# A helical minibinder on a tail completion protein: reading an interface edit by edit

The target is the tail completion protein of a prokaryotic dsDNA virus, possibly one domain of it. The binder is a small helical protein.

Target: MDEVTFIIRLLNDNWSNVATNNKAGEAQHRVVPTFIDIRSLEPGKGRRYDADQNAVIVVFEEGSSLTHPTIDKSVRNEEYNFTLHLRVLHQKDWADLTYSRTRLQSLYQIARFIIERNALRPKVYSNGNPAIDYSDDSSNTGTIEDSAELIEITGRSEANDRNKRLLGYKMSVKLNRFGRNV

Starting binder: MNEDEKIVIREAKRAKRLKKGGDKERAQSVIKKAIFELETGEYPDLDDSDLEKLMKFYEEEIKS

Folding the sequences together gives this model.
């Protein structure tokens, strides 16, 4: 599976369970984003939010590198780095920016929780269902469709806004996949 | 030249090198990210004329 697709699947398949169980604030602060692979985005459409969607997570692969963790180089470690743009819509009819900033924080916290709970050997399942119990992956009855060795958050920064309203974060994510040299 | 312009030019050059090296999809992604960042305010010193230039660069040199 493509690495961008893997990250989107990992986040999307786990989103509802984590948002519900994490009690990500009040119900009005619970956020359901549209996940966008930057490769599918039409250039010049980034200012548009779908009228029915008020949050987005746009995924971009920054690059990759290869290392050999063993001295004989029999194992490959492919390290992929990503930027996730997390954004929420702010409408003028809201009383202040606190509501939008709380929604942005909720978006980040849910994404962070999914990644942190799945840091070691993250998996996507053919049935699109996460493990029922985070501590026991054996509770998922689906077949593992794909996996990686490690996923981790390496940073967060605020995304600039021409209107000087901080309605976004950039989250840096690393994904490691092991292989064997032939 | 301001810092925002330097970043965008560097990314445009990177996309050209990637395309010349046969990695068209990644070249396109680099420019699509730059366009997204520009239009969403990541580059406060750039304006809509810079966006038009970058979109034209994508269409003429990178997309195909």
């Amino acid at each position: 599976m493509d690495e961008v697709t893997f990250i989107i699947r990992l986040l999307n398949d786990n989103w509802s369970n984590v948002a519900t169980n994490n009690k990500a604030g009040e119900a009005q602060h619970r956020v359901v984003p549209t996940f966008i692979d930057i490769r599918s985005l039409e250039p010049g459409k980034g200012r548009r939010y779908d009228a029915d969607q008020n949050a987005v997570i746009v995924v971009f692969e920054e690059g990759s590198s290869l290392t050999h963790p063993t001295i004989d180089k029999s194992v490959r470690n492919e390290e992929y780095n990503f930027t996730l743009h997390l954004r929420v819509l702010h409408q003028k009819d809201w009383a202040d920016l606190t509501y939008s900033r709380t929604r942005l924080q909720s978006l980040y916290q849910i994404a962070r929780f999914i990644i942190e709970r799945n840091a070691l050997r993250p998996k996507v399942y053919s049935n699109g269902n996460p493990a029922i119990d985070y501590s026991d992956d054996s509770s998922n009855t689906g077949t593992i469709e794909d996996s990686a060795e490690l996923i981790e958050i390496t940073g967060r920064s605020e995304a600039n806004d021409r209107n000087k309203r901080l309605l976004g974060y950039k989250m840096s994510v690393k994904l490691n996949r092991f292989g064997r040299n032939v | 030249m301001n810092e925002d312009e330097k970043i965008v030019i560097r990314e445009a050059k990177r996309a050209k090198r990637l395309k010349k090296g046969g990695d068209k999809e990644r070249a396109q992604s680099v420019i699509k990210k730059a366009i997204f960042e520009l239009e969403t305010g990541e580059y406060p010193d750039l304006d809509d004329s810079d966006l038009e230039k970058l979109m034209k660069f994508y269409e003429e040199e990178i997309k195909s």

Nothing here was measured: the structures are models, and each effect on binding is a computational call that rests on how a structure prediction model scored the interface.

The target site combines a loop (L41 to R47), strands bearing V56, V58, F60, E61, E62, H85 and R87, and a second loop region around N160 to K170. It is therefore greasy in the middle, with charges around it. The binder's second helix lies across it. In the starting model, F36 of the binder packed against L41, G46, V58 and H85, while K33 and S29 lay against F60. E39 bonded to the backbone of G46 and R47, and E25 paired with R39. From the third helix, Y58 packed on P43 and M55 on G44.

Each variant below changed the best design so far, called the reference.

## 1. L51D

L51 sits on the binder's third helix, where it made only slight contact with the target's R47. The edit replaced a greasy side chain with a negatively charged one.

The binder bearing L51D was predicted to engage the target less tightly than the reference, which stayed as it was. The model gave no reliable placement for D51, so its contacts can't be read. A negative charge near R47 might have looked attractive, but any such benefit did not carry the prediction.

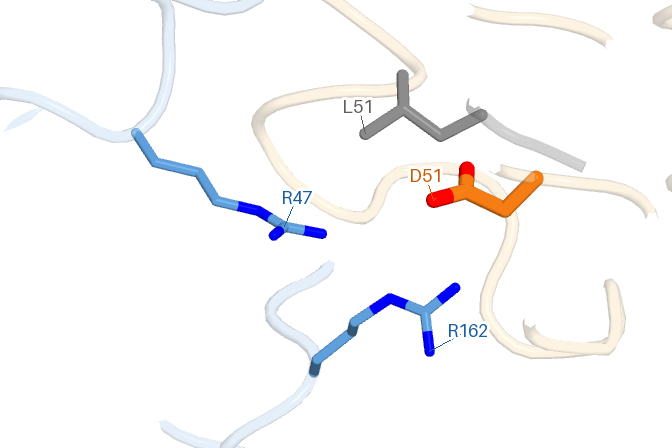
Close-up of L51D laid onto the earlier design's pose, with the old side chain gray, the new one orange and target residues R47 and R162 blue. Throughout, dashed lines are the polar contacts of just the one model drawn; the discussion ignores those that don't recur across predictions.

## 2. R26K

R26, on the second helix, used its side chain to hydrogen-bond to the backbone of the target's E61 and E62. The edit kept the positive charge but changed the group that carries it.

The complex between the target and the R26K variant was predicted to bind more tightly than the reference, so K26 was carried forward. K26 kept both backbone hydrogen bonds, and P44 of the binder now packed on R162. A positive charge suits this acidic stretch, but that holds for both residues; the contacts don't clearly explain why lysine scored better.

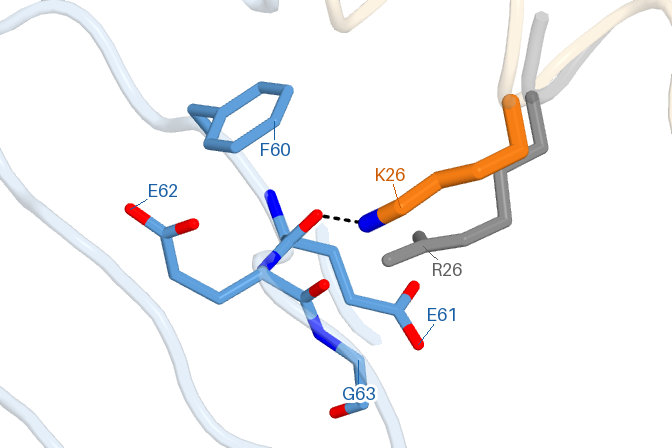
Close-up of R26K with target residues F60, E61, E62 and G63.

## 3. V30K and E39A

V30 packed on the target's F60. E39, further along the same helix, packed on G44 and hydrogen-bonded through its side chain to the backbone of G46. One edit put a charge in a greasy spot; the other cut a polar side chain down to a methyl group.

The predicted change in binding for V30K with E39A was a large decrease, and the reference stood. No trustworthy pose emerged to show new contacts. Alanine's side chain cannot hydrogen-bond, and lysine is a poor swap for valine against an aromatic ring, but the pair was tested together and the blame cannot be divided.

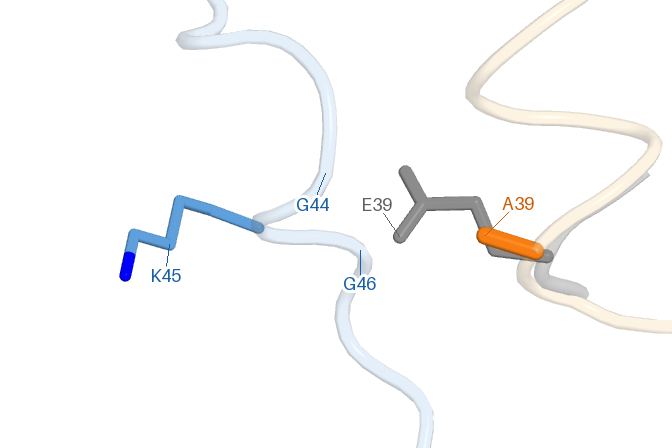
Close-up of E39A laid onto the earlier design's pose, with target residues G44, K45 and G46.

## 4. K26N and V30A

This variant edited the newly adopted K26, with its hydrogen bonds to the backbone of E61 and E62, and V30, which packed on F60. Both replacements were shorter.

Bottom line on K26N with V30A: poorer predicted binding, and the reference was kept. Neither N26 nor A30 held a steady contact with the target. E37 exchanged its contacts with H85 for a salt bridge to K170, E39 bonded to the backbone of G44, and M55 packed on P43. The likely reason is reach: both new side chains are smaller than the ones they replaced.

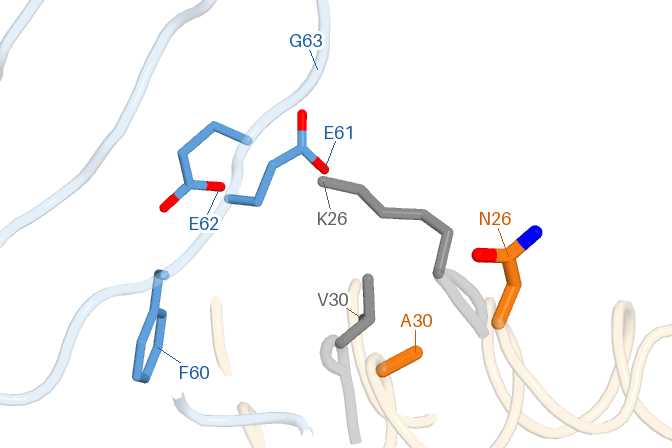
Close-up of K26N and V30A with target residues F60, E61, E62 and G63.

## 5. S29G

S29 lay against the target's F60. The edit removed its side chain altogether.

The S29G binder was predicted to engage the target less tightly than the reference, which did not change. G29 had no steady contact. K26 also lost its bonds to the backbone of E61 and E62, and P44 came away from R162, while F36 gained packing on I38. Glycine has no side chain to lay against F60, and it tends to loosen helices, which may be why neighboring contacts suffered.

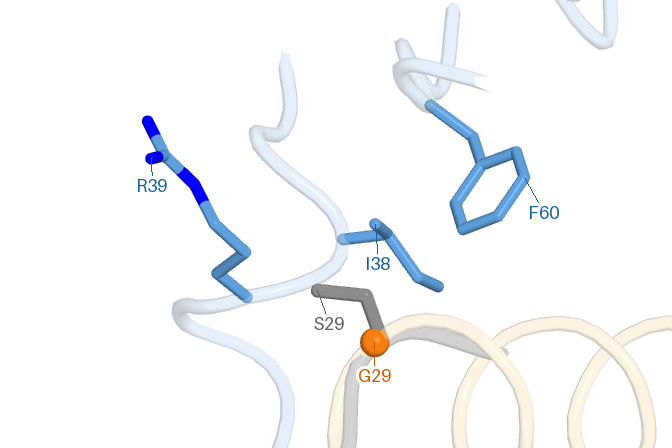
Close-up of S29G with target residues I38, R39 and F60.

## 6. E37D and D45P

E37 packed on the target's H85 and hydrogen-bonded to it. D45, in the loop after the second helix, formed a salt bridge with R162. The first edit shortened an acid; the second removed one.

The complex formed by the E37D and D45P variant was predicted to bind less tightly than the reference, so neither edit was kept. D37 only grazed H85, and P45 made no steady contact. K33 lost its salt bridge with E62 and sat near K170, a like charge; K26 lost its bond to E61's backbone, and F36 its packing on H85. E39 gained a bond to the backbone of G44. Proline carries no charge to pair with R162, but the share owed to each edit is unknown.

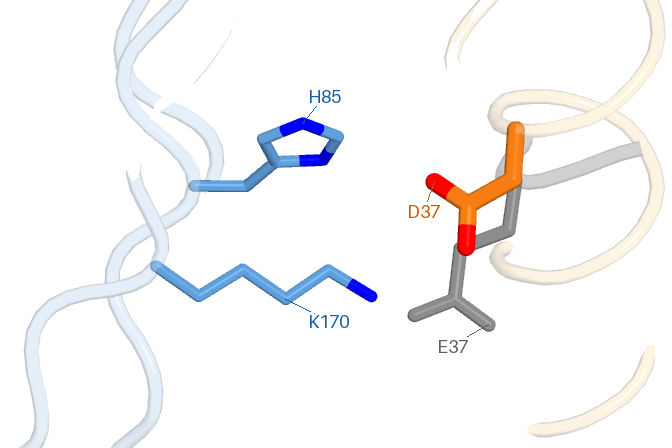
Close-up of E37D with target residues H85 and K170.

## 7. K33T and E37Y

K33 packed on the target's F60 and paired with E62. E37 packed on H85 and hydrogen-bonded to it. The variant put a small polar residue at 33 and an aromatic one at 37.

For K33T with E37Y, the predicted change in binding was a decrease, and the reference remained. T33 touched I38 and F60 only lightly. Y37 still packed on H85 but without the hydrogen bond, and K26 lost its bond to the backbone of E61. Threonine is uncharged, so it could not replace the salt bridge with E62.

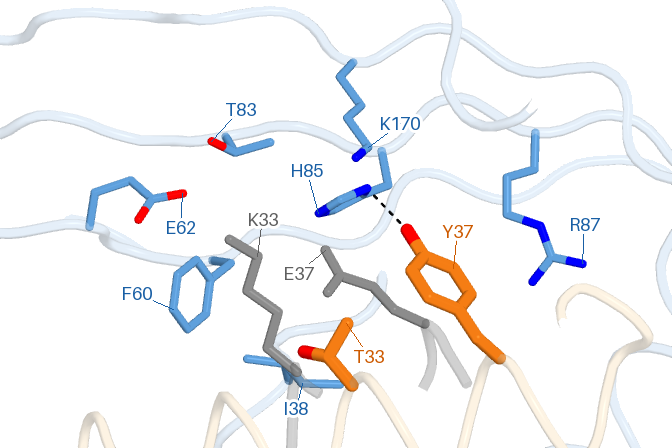
Close-up of K33T and E37Y with target residues I38, F60, E62, T83, H85, R87 and K170.

## 8. Y58G

Y58, on the third helix, packed its ring on the target's P43. The edit left no side chain there.

Bottom line on Y58G: far poorer predicted binding, with the reference unchanged. G58 made no steady contact. E59 packed on P43 instead, and D48 paired with R162, but K32 lost its packing on P43, E25 its packing on R39, and E37 its hydrogen bond to H85. Losing the aromatic surface against proline is the likeliest cause.

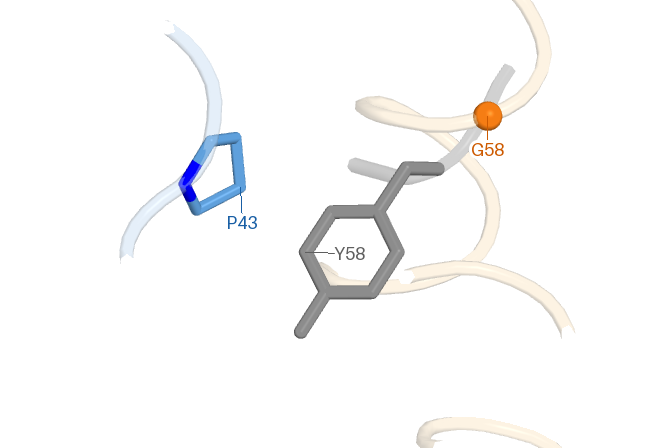
Close-up of Y58G with target residue P43.

## 9. F36M and E42R

F36 packed on the target's L41, V58 and H85. E42, in the loop, formed salt bridges with R87 and K170 and packed on A159 and K170. One edit exchanged a ring for a flexible chain; the other reversed a charge.

The binder bearing F36M and E42R was predicted to engage the target far less tightly than the reference, which was retained. With no dependable pose, the new contacts are unknown. Arginine at 42 would bring a positive charge toward R87 and K170, which should repel it, though the methionine may have contributed too.

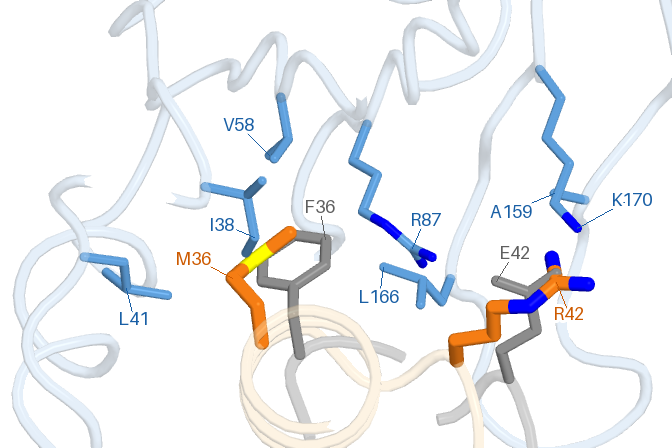
Close-up of F36M and E42R with target residues I38, L41, V58, R87, A159, L166 and K170.

## 10. F36W and G41L

Here F36 was replaced by a larger aromatic residue. G41, in the loop, had only light contact with the target's N160, D161 and L167, and became leucine.

The complex with the F36W and G41L variant was predicted to bind less tightly than the reference, so both edits were dropped. W36 packed on the same three residues as F36, and L41 of the binder still made only light contact, now with N160, D161 and L166. E37 gained a salt bridge with K170, while T40 lost its backbone hydrogen bond to R87. These contacts don't settle the matter; tryptophan's extra bulk is one possible cause.

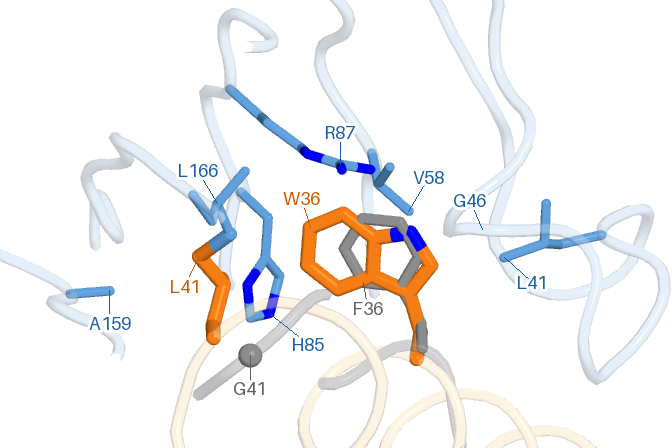
Close-up of F36W and G41L with target residues L41, G46, V58, H85, R87, A159 and L166.

## 11. F36S and G41K

The same two positions were edited again, with F36 becoming small and polar and G41 gaining a long, positively charged side chain.

The predicted change in binding for F36S with G41K was a large decrease, leaving the reference in place. No reliable pose was available. Serine offers little greasy surface for L41 and V58 of the target, which probably hurt, although G41K was not tested separately.

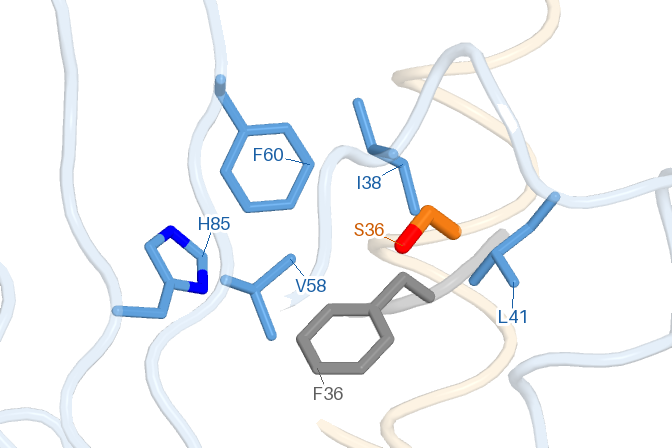
Close-up of F36S with target residues I38, L41, V58, F60 and H85.

## 12. E37D and E39L

E37 touched H85 as before, and E39 packed on G44 and bonded to the backbone of G46. The variant shortened the first acid and made the second residue greasy.

Bottom line on E37D with E39L: far poorer predicted binding, and the reference held. The model gave no clear placement. Leucine's side chain cannot hydrogen-bond to the backbone of G46, a plausible cause that the paired edit leaves unproven.

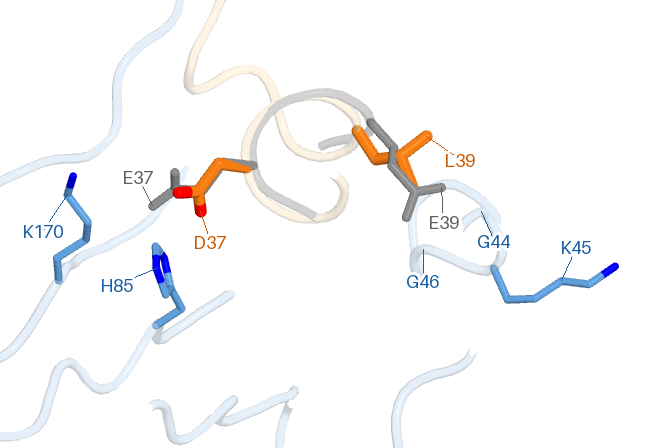
Close-up of E37D and E39L laid onto the earlier design's pose, with target residues G44, K45, G46, H85 and K170.

## 13. K33F and T40V

K33 packed on F60 and paired with E62. T40 hydrogen-bonded to the target's R87 through both its backbone and its side chain. Both edits gave up polar contacts for greasy side chains.

The binder bearing K33F and T40V was predicted to engage the target more tightly than the reference, so F33 and V40 were carried forward. F33 packed on I38, V58, F60 and H85, and V40 packed on D50 and L89. The broader greasy contact around F33 probably outweighed the lost polar ones, though the two edits were not separated.

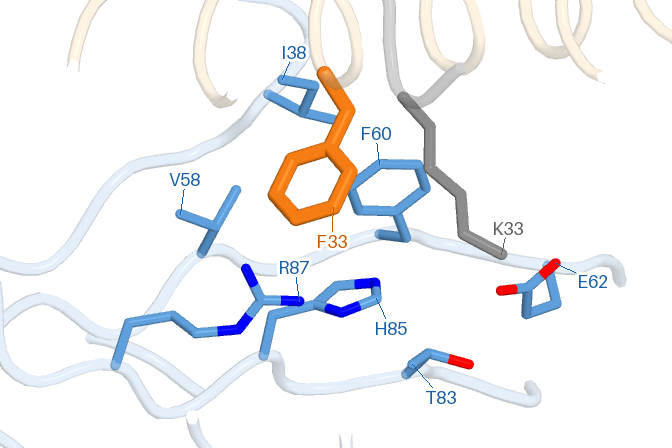
Close-up of K33F with target residues I38, V58, F60, E62, T83, H85 and R87.

## 14. L51K and Y58K

L51 still had only slight contact with R47, and Y58 packed on P43. Both became lysine.

The complex with the L51K and Y58K variant was predicted to bind far less tightly than the reference, which stayed. No pose could be trusted. Lysine lacks the ring that tyrosine laid on P43, and at 51 it would put a positive charge near a positive R47; either could have contributed.

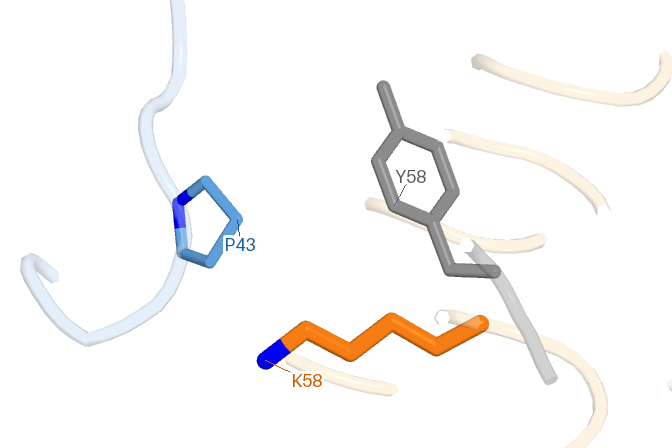
Close-up of Y58K with target residue P43.

## 15. F36T

In the current reference, F36 packed on the target's I36, L41, G46, Y49, V56 and V58. This edit, made alone, put a small, partly polar residue in its place.

For F36T, the predicted change in binding was a large decrease, and F36 remained. The pose was too uncertain to read. Threonine is much smaller and has no ring, so it likely left this greasy patch poorly covered.

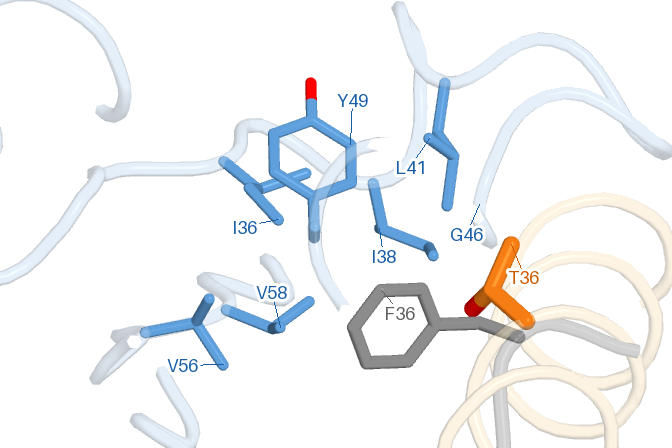
Close-up of F36T laid onto the earlier design's pose, with target residues I36, I38, L41, G46, Y49, V56 and V58.

## 16. E37I and V40T

E37 now formed a salt bridge with the target's R87, and V40 packed on D50 and L89. The variant removed the charge at 37 and restored threonine at 40.

Bottom line on E37I with V40T: poorer predicted binding, with no change to the reference. I37 packed on H85, and T40 recovered both hydrogen bonds to R87, but K26 lost its bond to the backbone of E62. Isoleucine cannot form a salt bridge, which may have cost more than T40 gave back.

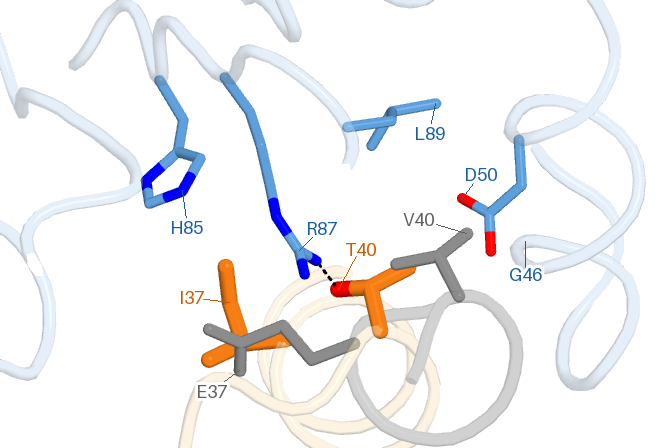
Close-up of E37I and V40T with target residues G46, D50, H85, R87 and L89.

## 17. F36Y and E37D

F36 still covered the greasy patch, and E37 paired with R87. The variant added a hydroxyl to the ring at 36 and shortened the acid at 37.

The binder bearing F36Y and E37D was predicted to engage the target more tightly than the reference, so Y36 and D37 were carried forward. Y36 packed on L41, G46, V58, H85 and R87. D37 hydrogen-bonded to H85 and formed a salt bridge with K170. E25 paired with R39, F33 reached K170, and V40 formed a backbone-to-backbone hydrogen bond with R162, while D45 lost its salt bridge there. Tyrosine probably worked because it keeps an aromatic ring. D37 had appeared in two weaker variants, so its value may depend on its surroundings.

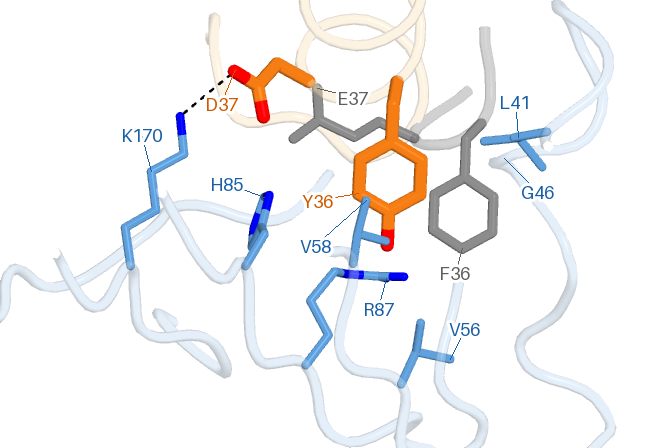
Close-up of F36Y and E37D with target residues L41, G46, V56, V58, H85, R87 and K170.

## 18. K13I and E42G

K13, on the first helix, had no steady target contact. E42 packed on A159 and K170, paired with K170, and hydrogen-bonded through its side chain to the backbone of N160. The variant made the first greasy and stripped the second of its side chain.

The complex with the K13I and E42G variant was predicted to bind far less tightly than the reference, so neither edit was kept. The binder shifted on the target. I13 still touched nothing steadily, and G42 kept only a backbone hydrogen bond, to N163. R14 lost its contacts with E62, and E25 its salt bridge with R39; I7 packed on R162, K26 paired with E62, and S29 packed on I38. Glycine cannot supply the charge that E42 offered K170, a likely part of the loss.

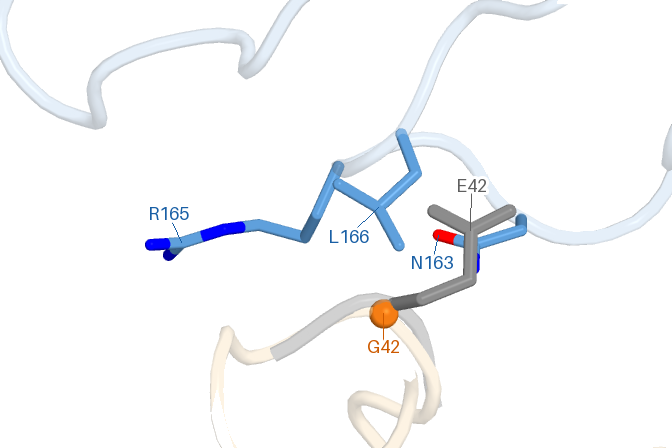
Close-up of E42G, with the old binder laid onto the new pose and target residues N163, R165 and L166.

## The final design

The best design was the one carrying R26K, K33F, T40V, F36Y and E37D. It was predicted to bind far more tightly than the starting binder, and its modelled interface was confident.

Final binder: MNEDEKIVIREAKRAKRLKKGGDKEKAQSVIKFAIYDLEVGEYPDLDDSDLEKLMKFYEEEIKS

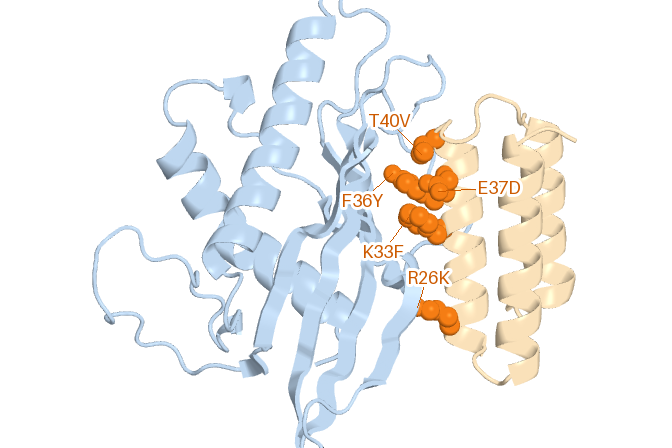
The whole final complex, with the target pale blue, the binder pale orange and the side chains that differ from the start as orange spheres.

## What this target wants from a binder

The predictions favor an aromatic residue at the center of the second helix. At 36, phenylalanine and tyrosine served best over L41, G46 and V58. Threonine alone was far worse, and serine and methionine failed in pairs. Tryptophan also lost, though alongside another edit, so aromaticity alone may not be enough. At 33, phenylalanine was favored over I38, V58, F60 and H85, with the caution that it arrived together with T40V.

Around that core, charge should complement the target. Position 26 favors a long, positive side chain that reaches the backbone near E61 and E62. Position 42 favors an acid facing K170; arginine and glycine both did far worse there, each in a pair. An acid also suits 37, near H85 and K170, but the choice between aspartate and glutamate seems to depend on context. Glutamate at 39 is worth keeping for its bonds to the G46 loop, since both variants that replaced it fell sharply, again in pairs.

At the edges, keep the tyrosine at 58 against P43 and the serine at 29 against F60; glycine alone was predicted to hurt at either place. Leucine at 51 is also best left alone, although its contacts don't show why. Above all, avoid small or polar replacements in the greasy center, and positive charges facing R87 and K170.